Side-chain substitutions in a minibinder against a Fusobacterium acetyltransferase

The target is an acetyltransferase from Fusobacterium, or possibly one domain of it: MKEYILKNGKKLVIRLAEEKDAEGLLVHINQAGRETDFLGFGKEGYDKDIEDEKKYIKSFTPKNFMLVAVIDDEIIASCSIGAREERIRLKHMGNLGICVQKKAWGIGVGKYLMEYALEKAKEGGLTKVNLDVRIDNEKAIHLYEKFGFEKEGTIKKCLFIDGVYYDNYIMGREV

The starting design is a minibinder of 66 residues: SEKAEEEDIRLFGMMGQWERGLYFLRQAAEKGRPLSPRLAKLLREAESSDDLRAAFVAFERAAQER

The predicted pose of the binder on its target:
């Protein structure tokens, strides 16, 4: 795990998610959902299944895991790495998904999560990491470029949010 | 419900957590729970596809077509 002292004196902890985090992760994901244009926040199906979340966390491997970023015992960000471990031709590649609540923007949480996620991906035997990002998310694209990600393609109309279609870049880097 | 389950899987797709979505679909199948026709198709495509991204993109596009 990694620990940081933020400018405001609070301690940031970045670590692997544990089964005890199941409820906090569900809360975090619902809060992040409320902060996007996607109106899926507060959905019943996701909020109801702490035991399934614990089972999911228990299933983690070196190539399939989730990190949490914690301030004051609250999960305020998460980062997932997923790989098709059963596919011999694909198991070297990981998909990265990162989610930072608005209250944690601008204080380095996304950067610290990315650093540790890439370290854990390398330790897990991944040699390539990909992510998808909306093409209009310039701030995130610049962060990913600073971490060595490059645009590898565009997927048109991959998201439909509130009557609007969005396109994604596929970005990747070697590990 | 089917609608709530589909919305959960759609959320995973939007967050780039395709392996998590696949995990829960496989769990439902192992427990013998019926999946909606759309989720059953997604599971079949995810199991036959080399790249989960394509399966989740198709799932999202099909919802938009009705």
């Amino acid at each position: 795990m990694k620990e940081y002292i933020l400018k405001n004196g609070k301690k940031l902890v970045i670590r692997l998610a544990e089964e005890k985090d199941a409820e906090g992760l569900l809360v975090h994901i619902n809060q992040a959902g409320r902060e996007t244009d996607f109106l899926g926040f507060g959905k019943e199906g996701y909020d109801k299944d702490i035991e399934d979340e614990k089972k999911y966390i228990k299933s983690f491997t070196p190539k399939n895991f989730m990190l949490v970023a914690v301030i004051d015992d609250e999960i305020i960000a998460s980062c997932s790495i997923g790989a098709r471990e059963e596919r011999i031709r694909l198991k070297h590649m990981g998909n990265l998904g990162i989610c930072v609540q608005k209250k944690a923007w601008g204080i380095g949480v996304g950067k610290y999560l990315m650093e540790y996620a890439l370290e854990k991906a390398k330790e897990g035997g991944l040699t390539k990491v990909n992510l998808d990002v909306r093409i209009d998310n310039e701030k995130a694209i610049h962060l990913y470029e600073k971490f060595g990600f490059e645009k590898e393609g565009t997927i048109k109309k991959c998201l439909f949010i509130d009557g609007v279609y969005y396109d994604n870049y596929i970005m990747g880097r070697e590990v | 419900s089917e609608k709530a389950e589909e919305e959960d899987i759609r959320l995973f797709g939007m967050m780039g957590q395709w392996e998590r979505g696949l995990y829960f679909l496989r769990q439902a199948a192992e427990k013998g729970r019926p999946l909606s026709p759309r989720l059953a198709k997604l599971l079949r495509e995810a199991e036959s596809s080399d790249d989960l991204r394509a399966a989740f993109v198709a799932f999202e596009r099909a919802a938009q077509e009705r």

All structures here are computed, and every effect on binding is an estimate drawn from them that no experiment has checked.

If we introduce F24N/D50E into the starting design, our current lead, what we see is far looser predicted binding. In the lead, F24 on helix 2 rests against target D52 and Y56, while the loop residue D50 forms a salt bridge with target R87 and touches target L90. The mutant cannot be placed reliably on the target. Losing the ring or lengthening the acid could each be responsible.

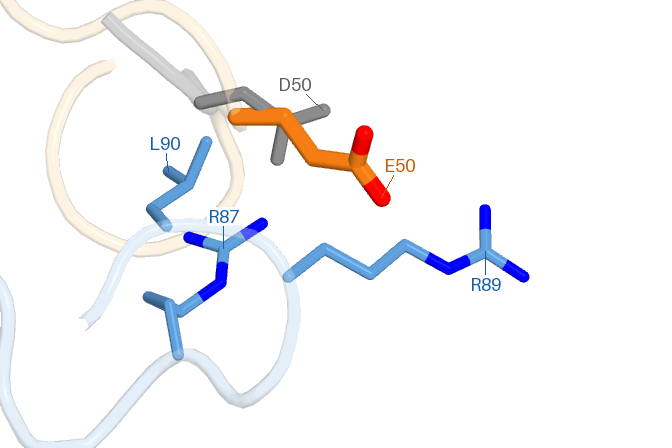
D50E is shown near target R87, R89 and L90, with the old side chain gray, the new one orange and the target residues blue. Throughout, dashed lines are the polar contacts of just the one model drawn; only those that persist from model to model count as bonds in the text.

With W18I/F24Y, the modeled association with the target seems to deteriorate sharply. Both positions lie on binder helix 2, where W18 normally covers target N95 and D132. Isoleucine offers much less surface than tryptophan, and tyrosine adds a hydroxyl to the ring beside target D52 and Y56. No dependable binding arrangement emerges, so we cannot divide the blame.

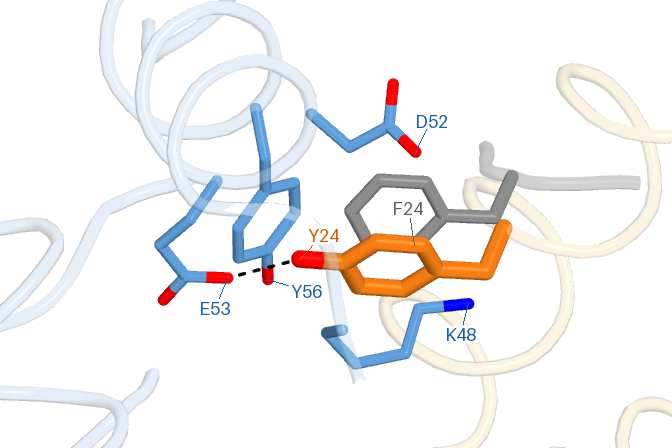
F24Y is shown with target K48, D52, E53 and Y56.

In models of the complex, the F24H mutant binds more favorably than the current lead. Histidine keeps the contact with target D52 and gives up target Y56, instead lying against target E53 and hydrogen bonding to it. A ring that can donate a hydrogen bond plausibly suits this acidic patch. Elsewhere, binder L11 and F12 gain packing on target I29, although binder E19 and R20 lose hydrogen bonds. F24H is carried forward.

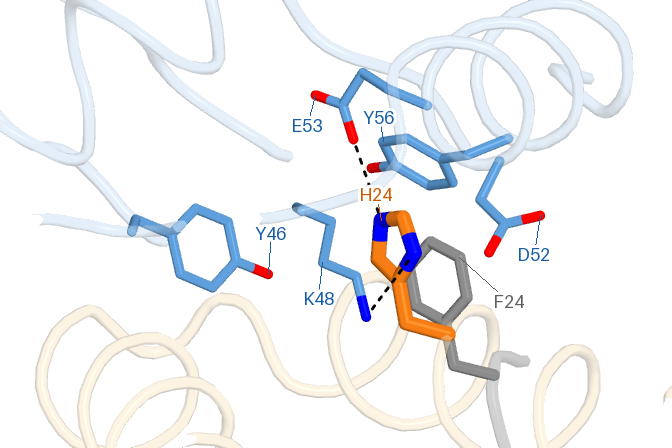
F24H is shown among target Y46, K48, D52, E53 and Y56.

When Y23F/A28R is introduced, the predicted complex is much tighter. On binder helix 2, F23 still lies against target K55, Y56 and S59, giving up the hydrogen bond from tyrosine to the K55 backbone. Binder A28 has no lasting contact, whereas arginine reaches target D49 and forms a salt bridge. Binder E5 also gains a salt bridge, to target K48. The new charge pairs are a likely explanation, but neither substitution is tested alone. Both enter the current lead.

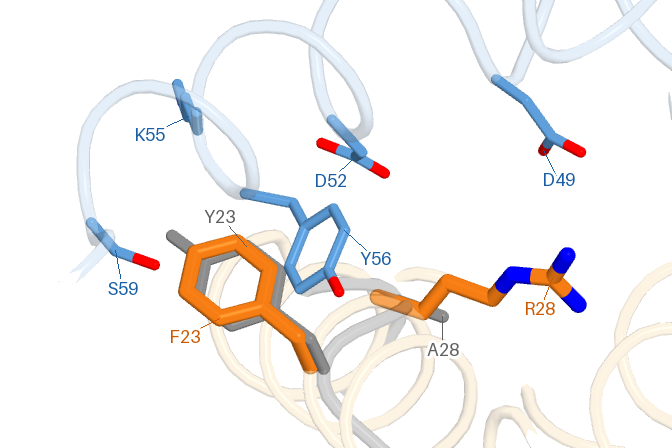
Y23F and A28R are shown with target D49, D52, K55, Y56 and S59.

If we introduce E5H, we can expect looser binding. E5 on binder helix 1 pairs with target K48, and histidine, which lacks the negative charge, finds no stable partner. The salt bridge from binder R28 to target D49 also disappears, suggesting that these neighboring charge pairs support each other. We keep E5.

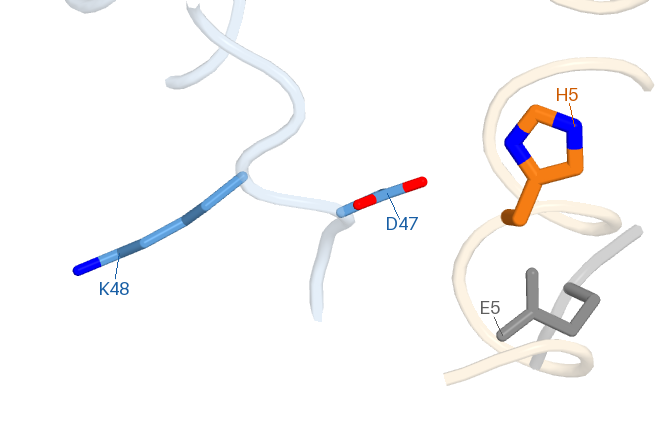
E5H is shown beside target D47 and K48.

With G16S/R20Y, the computed association appears to become much weaker. Binder G16, in the loop after helix 1, hydrogen bonds through its backbone to target N95. Binder R20, on helix 2, lies along target I29, Y56 and M66 and pairs with target E53. Tyrosine cannot supply that charge, and serine may crowd the loop, but the mutant's placement is too uncertain to tell which matters. Neither is retained.

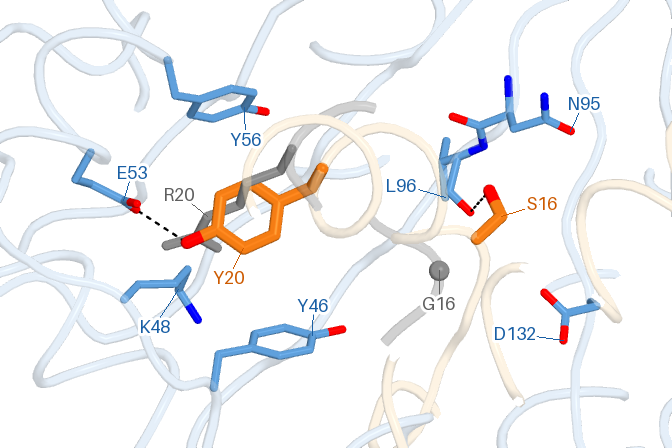
G16S and R20Y are shown with target residues including E53, Y56, N95 and D132.

In the modeled complex, the R53M mutant binds less favorably than the current lead. R53 on binder helix 4 does two jobs: it packs against target I155 and I170, and it forms a salt bridge with target D132. Methionine keeps only the I170 contact, so a flexible hydrophobic chain seems an incomplete replacement.

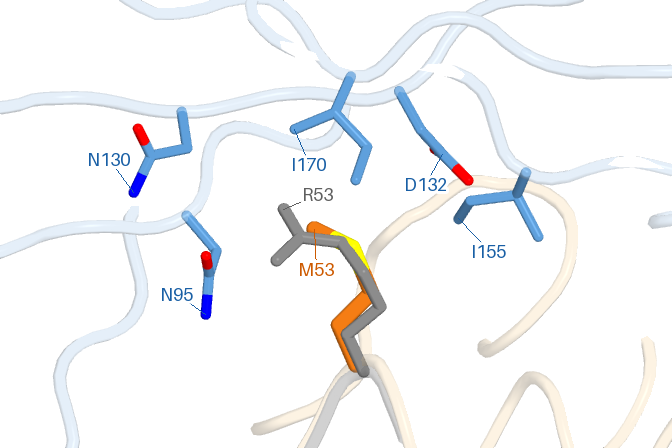
R53M is shown with target N95, N130, D132, I155 and I170.

When R53Y is introduced, the complex is predicted to be far weaker than that of the current lead. Tyrosine preserves packing with target D132, I155 and I170, but the salt bridge is again missing. Together, the two mutants point to the charge as important, although the contacts do not clearly explain why tyrosine costs more than methionine. R53 stays.

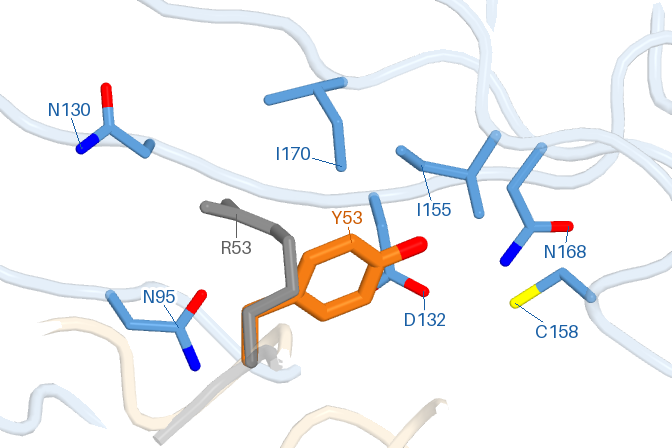
R53Y is shown with target residues including D132, I155, C158 and I170.

If we introduce E7R, what we see is tighter predicted binding. E7 on binder helix 1 only grazes target G40 and F41. Arginine hydrogen bonds to target N30 and to the backbone of target G42, and rests against target L39. Its length and hydrogen bond donors probably suit a loop with accessible backbone carbonyls. Binder D8 and L11 also gain contacts with target N30, while binder R10 loses its hydrogen bond to the backbone of target F160. E7R joins the current lead.

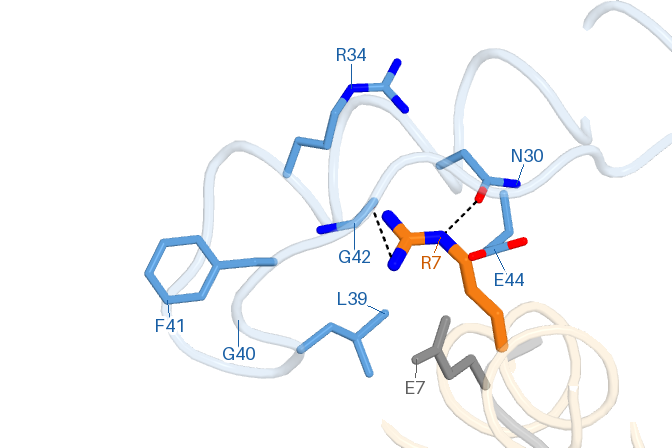
E7R is shown with target residues including N30, L39, G40, F41 and G42.

With R33K, the modeled association seems to deteriorate greatly. Binder R33, in the loop after helix 2, lies against target K48, hydrogen bonds to its backbone and forms a salt bridge with target D49. Lysine holds none of these contacts despite having the same charge. The likely lesson is that this site depends on the reach and branched head of arginine, so we keep it.

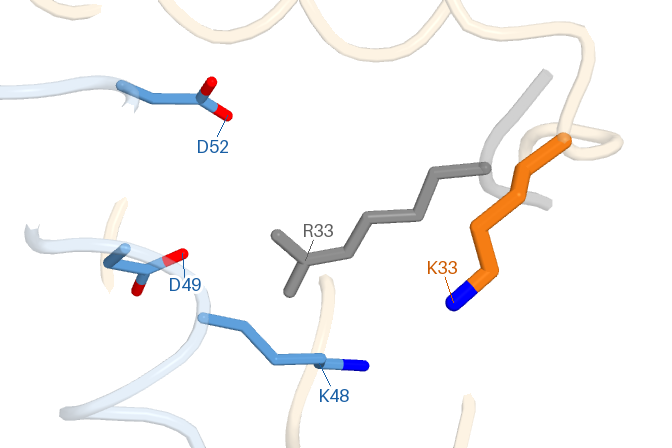
R33K is shown with target K48, D49 and D52.

In the predictions, the E65Q mutant binds about as favorably as the current lead. E65, near the end of binder helix 4, only brushes target Y165, and glutamine makes no persistent contact. Removing a charge this peripheral appears to matter little, and the substitution is not adopted.

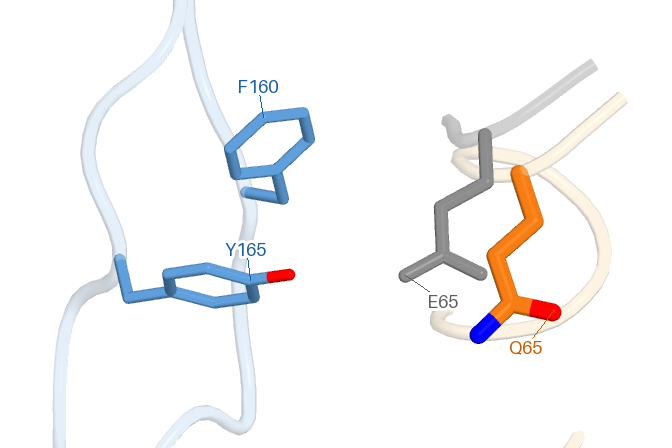
E65Q is shown near target F160 and Y165.

When W18L is introduced, the computed complex is much weaker. Leucine loses the packing of tryptophan against target N95 and D132, and the binder sits differently on the target. This agrees with W18I/F24Y and suggests that the broad indole ring helps seat helix 2 in a way that smaller aliphatic side chains cannot. W18 is retained.

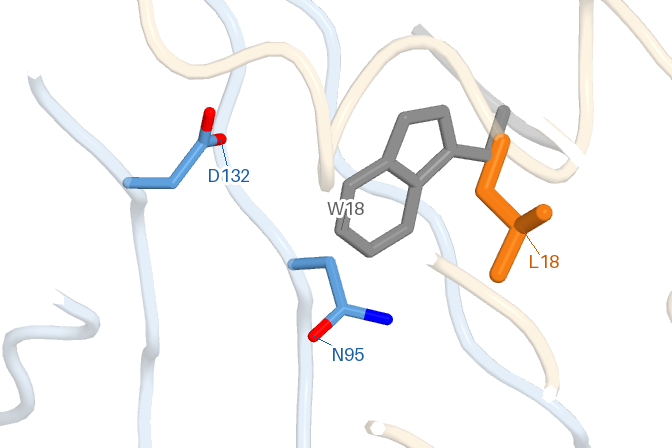
W18L is shown with target N95 and D132.

If we introduce E19F/L52P, we can expect far looser binding. In the current lead, E19 on helix 2 touches target G82, and L52 on helix 4 leans on target R84. The mutant has no trustworthy placement. Phenylalanine may be too bulky, and proline may disturb the helix, but the pair does not let us separate these ideas. Both are set aside.

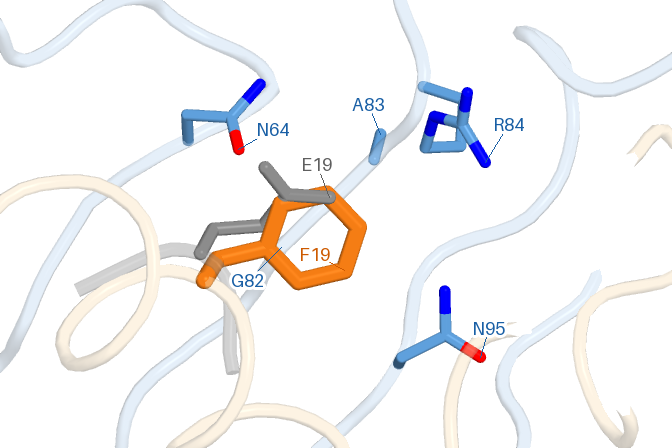
E19F is shown with target N64, G82, A83, R84 and N95.

With R20E, the predicted association seems to fall off steeply. Binder R20 pairs with target E53 while lying against target Y56 and M66. Glutamate is shorter and would bring a negative charge toward E53. Repulsion is a reasonable inference, though the mutant gives no reliable complex in which to inspect it. The current lead is unchanged.

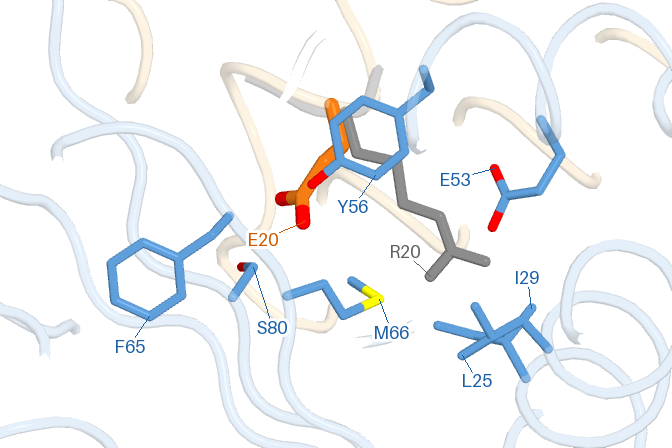
R20E is laid onto the pose of the current lead, with target residues including I29, E53, Y56 and M66.

In models of the complex, the G16F mutant binds far less favorably than the current lead. The backbone hydrogen bond to target N95 is lost, and the new ring hardly meets target D132 and N168. The binder shifts, and its R7 and D8 lose their hydrogen bonds to target N30. This loop probably needs the small size or backbone freedom of glycine, a reading that also fits G16S/R20Y. G16 stays.

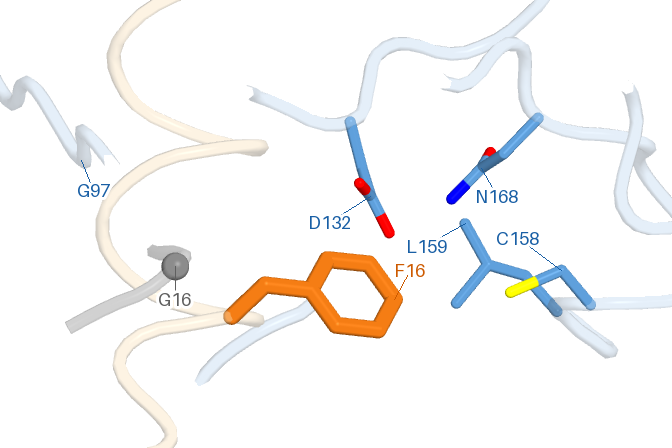
G16F is shown with target G97, D132, C158, L159 and N168.

When E60M is introduced, the predicted complex is weaker. E60 on binder helix 4 scarcely reaches target L159, whereas methionine packs against it. Helix 1 of the binder, however, trades contacts: R7 and D8 lose their hydrogen bonds to target N30, while binder R7 and R10 gain others to the target backbone. That exchange may outweigh the local gain, but the contacts do not settle the matter. We keep E60.

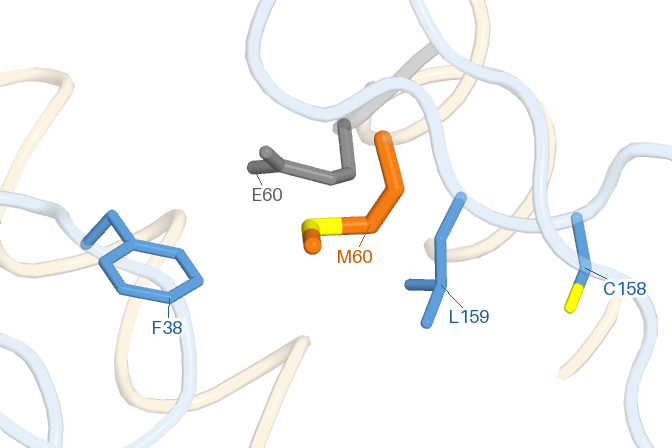
E60M is shown with target F38, C158 and L159.

If we introduce R20L/D51G, what we see is much looser computed binding. Leucine might keep some hydrophobic packing near target Y56 and M66, but it cannot form the salt bridge to target E53. Binder D51 only skims target R84, although glycine there could loosen the loop before helix 4. The mutant finds no convincing position and is dropped. Neither substitution is isolated, but every mutant lacking R20 fares badly.

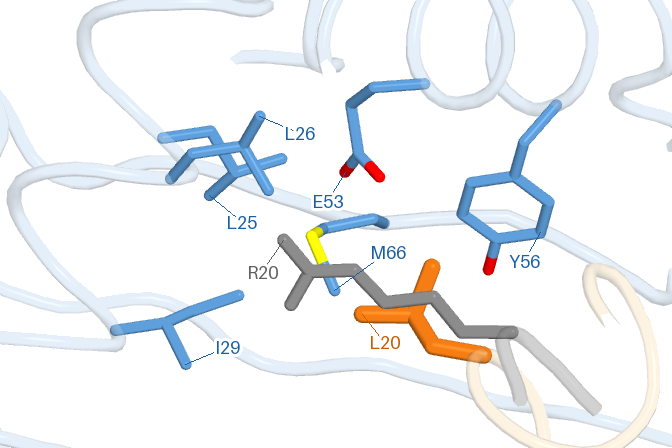
R20L is shown with target L25, L26, I29, E53, Y56 and M66.

With L11Q, the modeled association seems to worsen markedly. L11 on binder helix 1 nestles against target I29 and N30. Glutamine instead hydrogen bonds to the backbone of target I29 and contacts target F38 and F41. Meanwhile, binder R7 and D8 lose their hydrogen bonds to target N30, and binder E5 loses its salt bridge to target K48. The hydrophobic leucine probably holds helix 1 where these polar contacts can form, and it is kept.

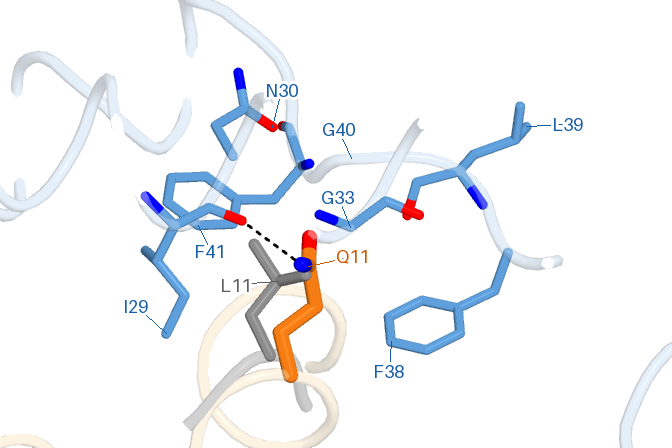
L11Q is shown with target residues including I29, N30, F38 and F41.

The best design overall carries E7R/Y23F/F24H/A28R and is predicted to bind far better than the start, with a confidently modeled interface. Its sequence is: SEKAEERDIRLFGMMGQWERGLFHLRQRAEKGRPLSPRLAKLLREAESSDDLRAAFVAFERAAQER

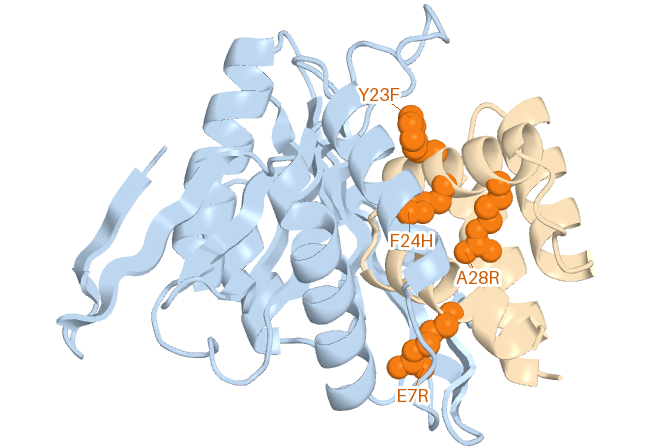
The whole final complex is shown with the target pale blue, the binder pale orange and the side chains that differ from the start as orange spheres.

The predictions favor a binder that meets this target's acidic residues with arginine: binder R20 at target E53, binder R28 and R33 at target D49, and binder R53 at target D132. They also favor an acid at binder position 5 facing target K48, a long hydrogen bond donor at position 7 facing target N30 and G42, and histidine at position 24 facing target E53. For packing, the preferred binder has leucine at 11 against target I29, tryptophan at 18 against target N95 and D132, and an aromatic ring at 23 against target Y56, with glycine at 16 in the loop beside target N95.

The predictions argue against removing the binder's charges at 5, 20 or 53, treating lysine as equivalent to arginine at 33, shrinking W18, adding bulk at G16 or making L11 polar. Methionine at binder position 60 is also disfavored despite its added packing, while the peripheral position 65 accepts glutamate or glutamine with little predicted difference.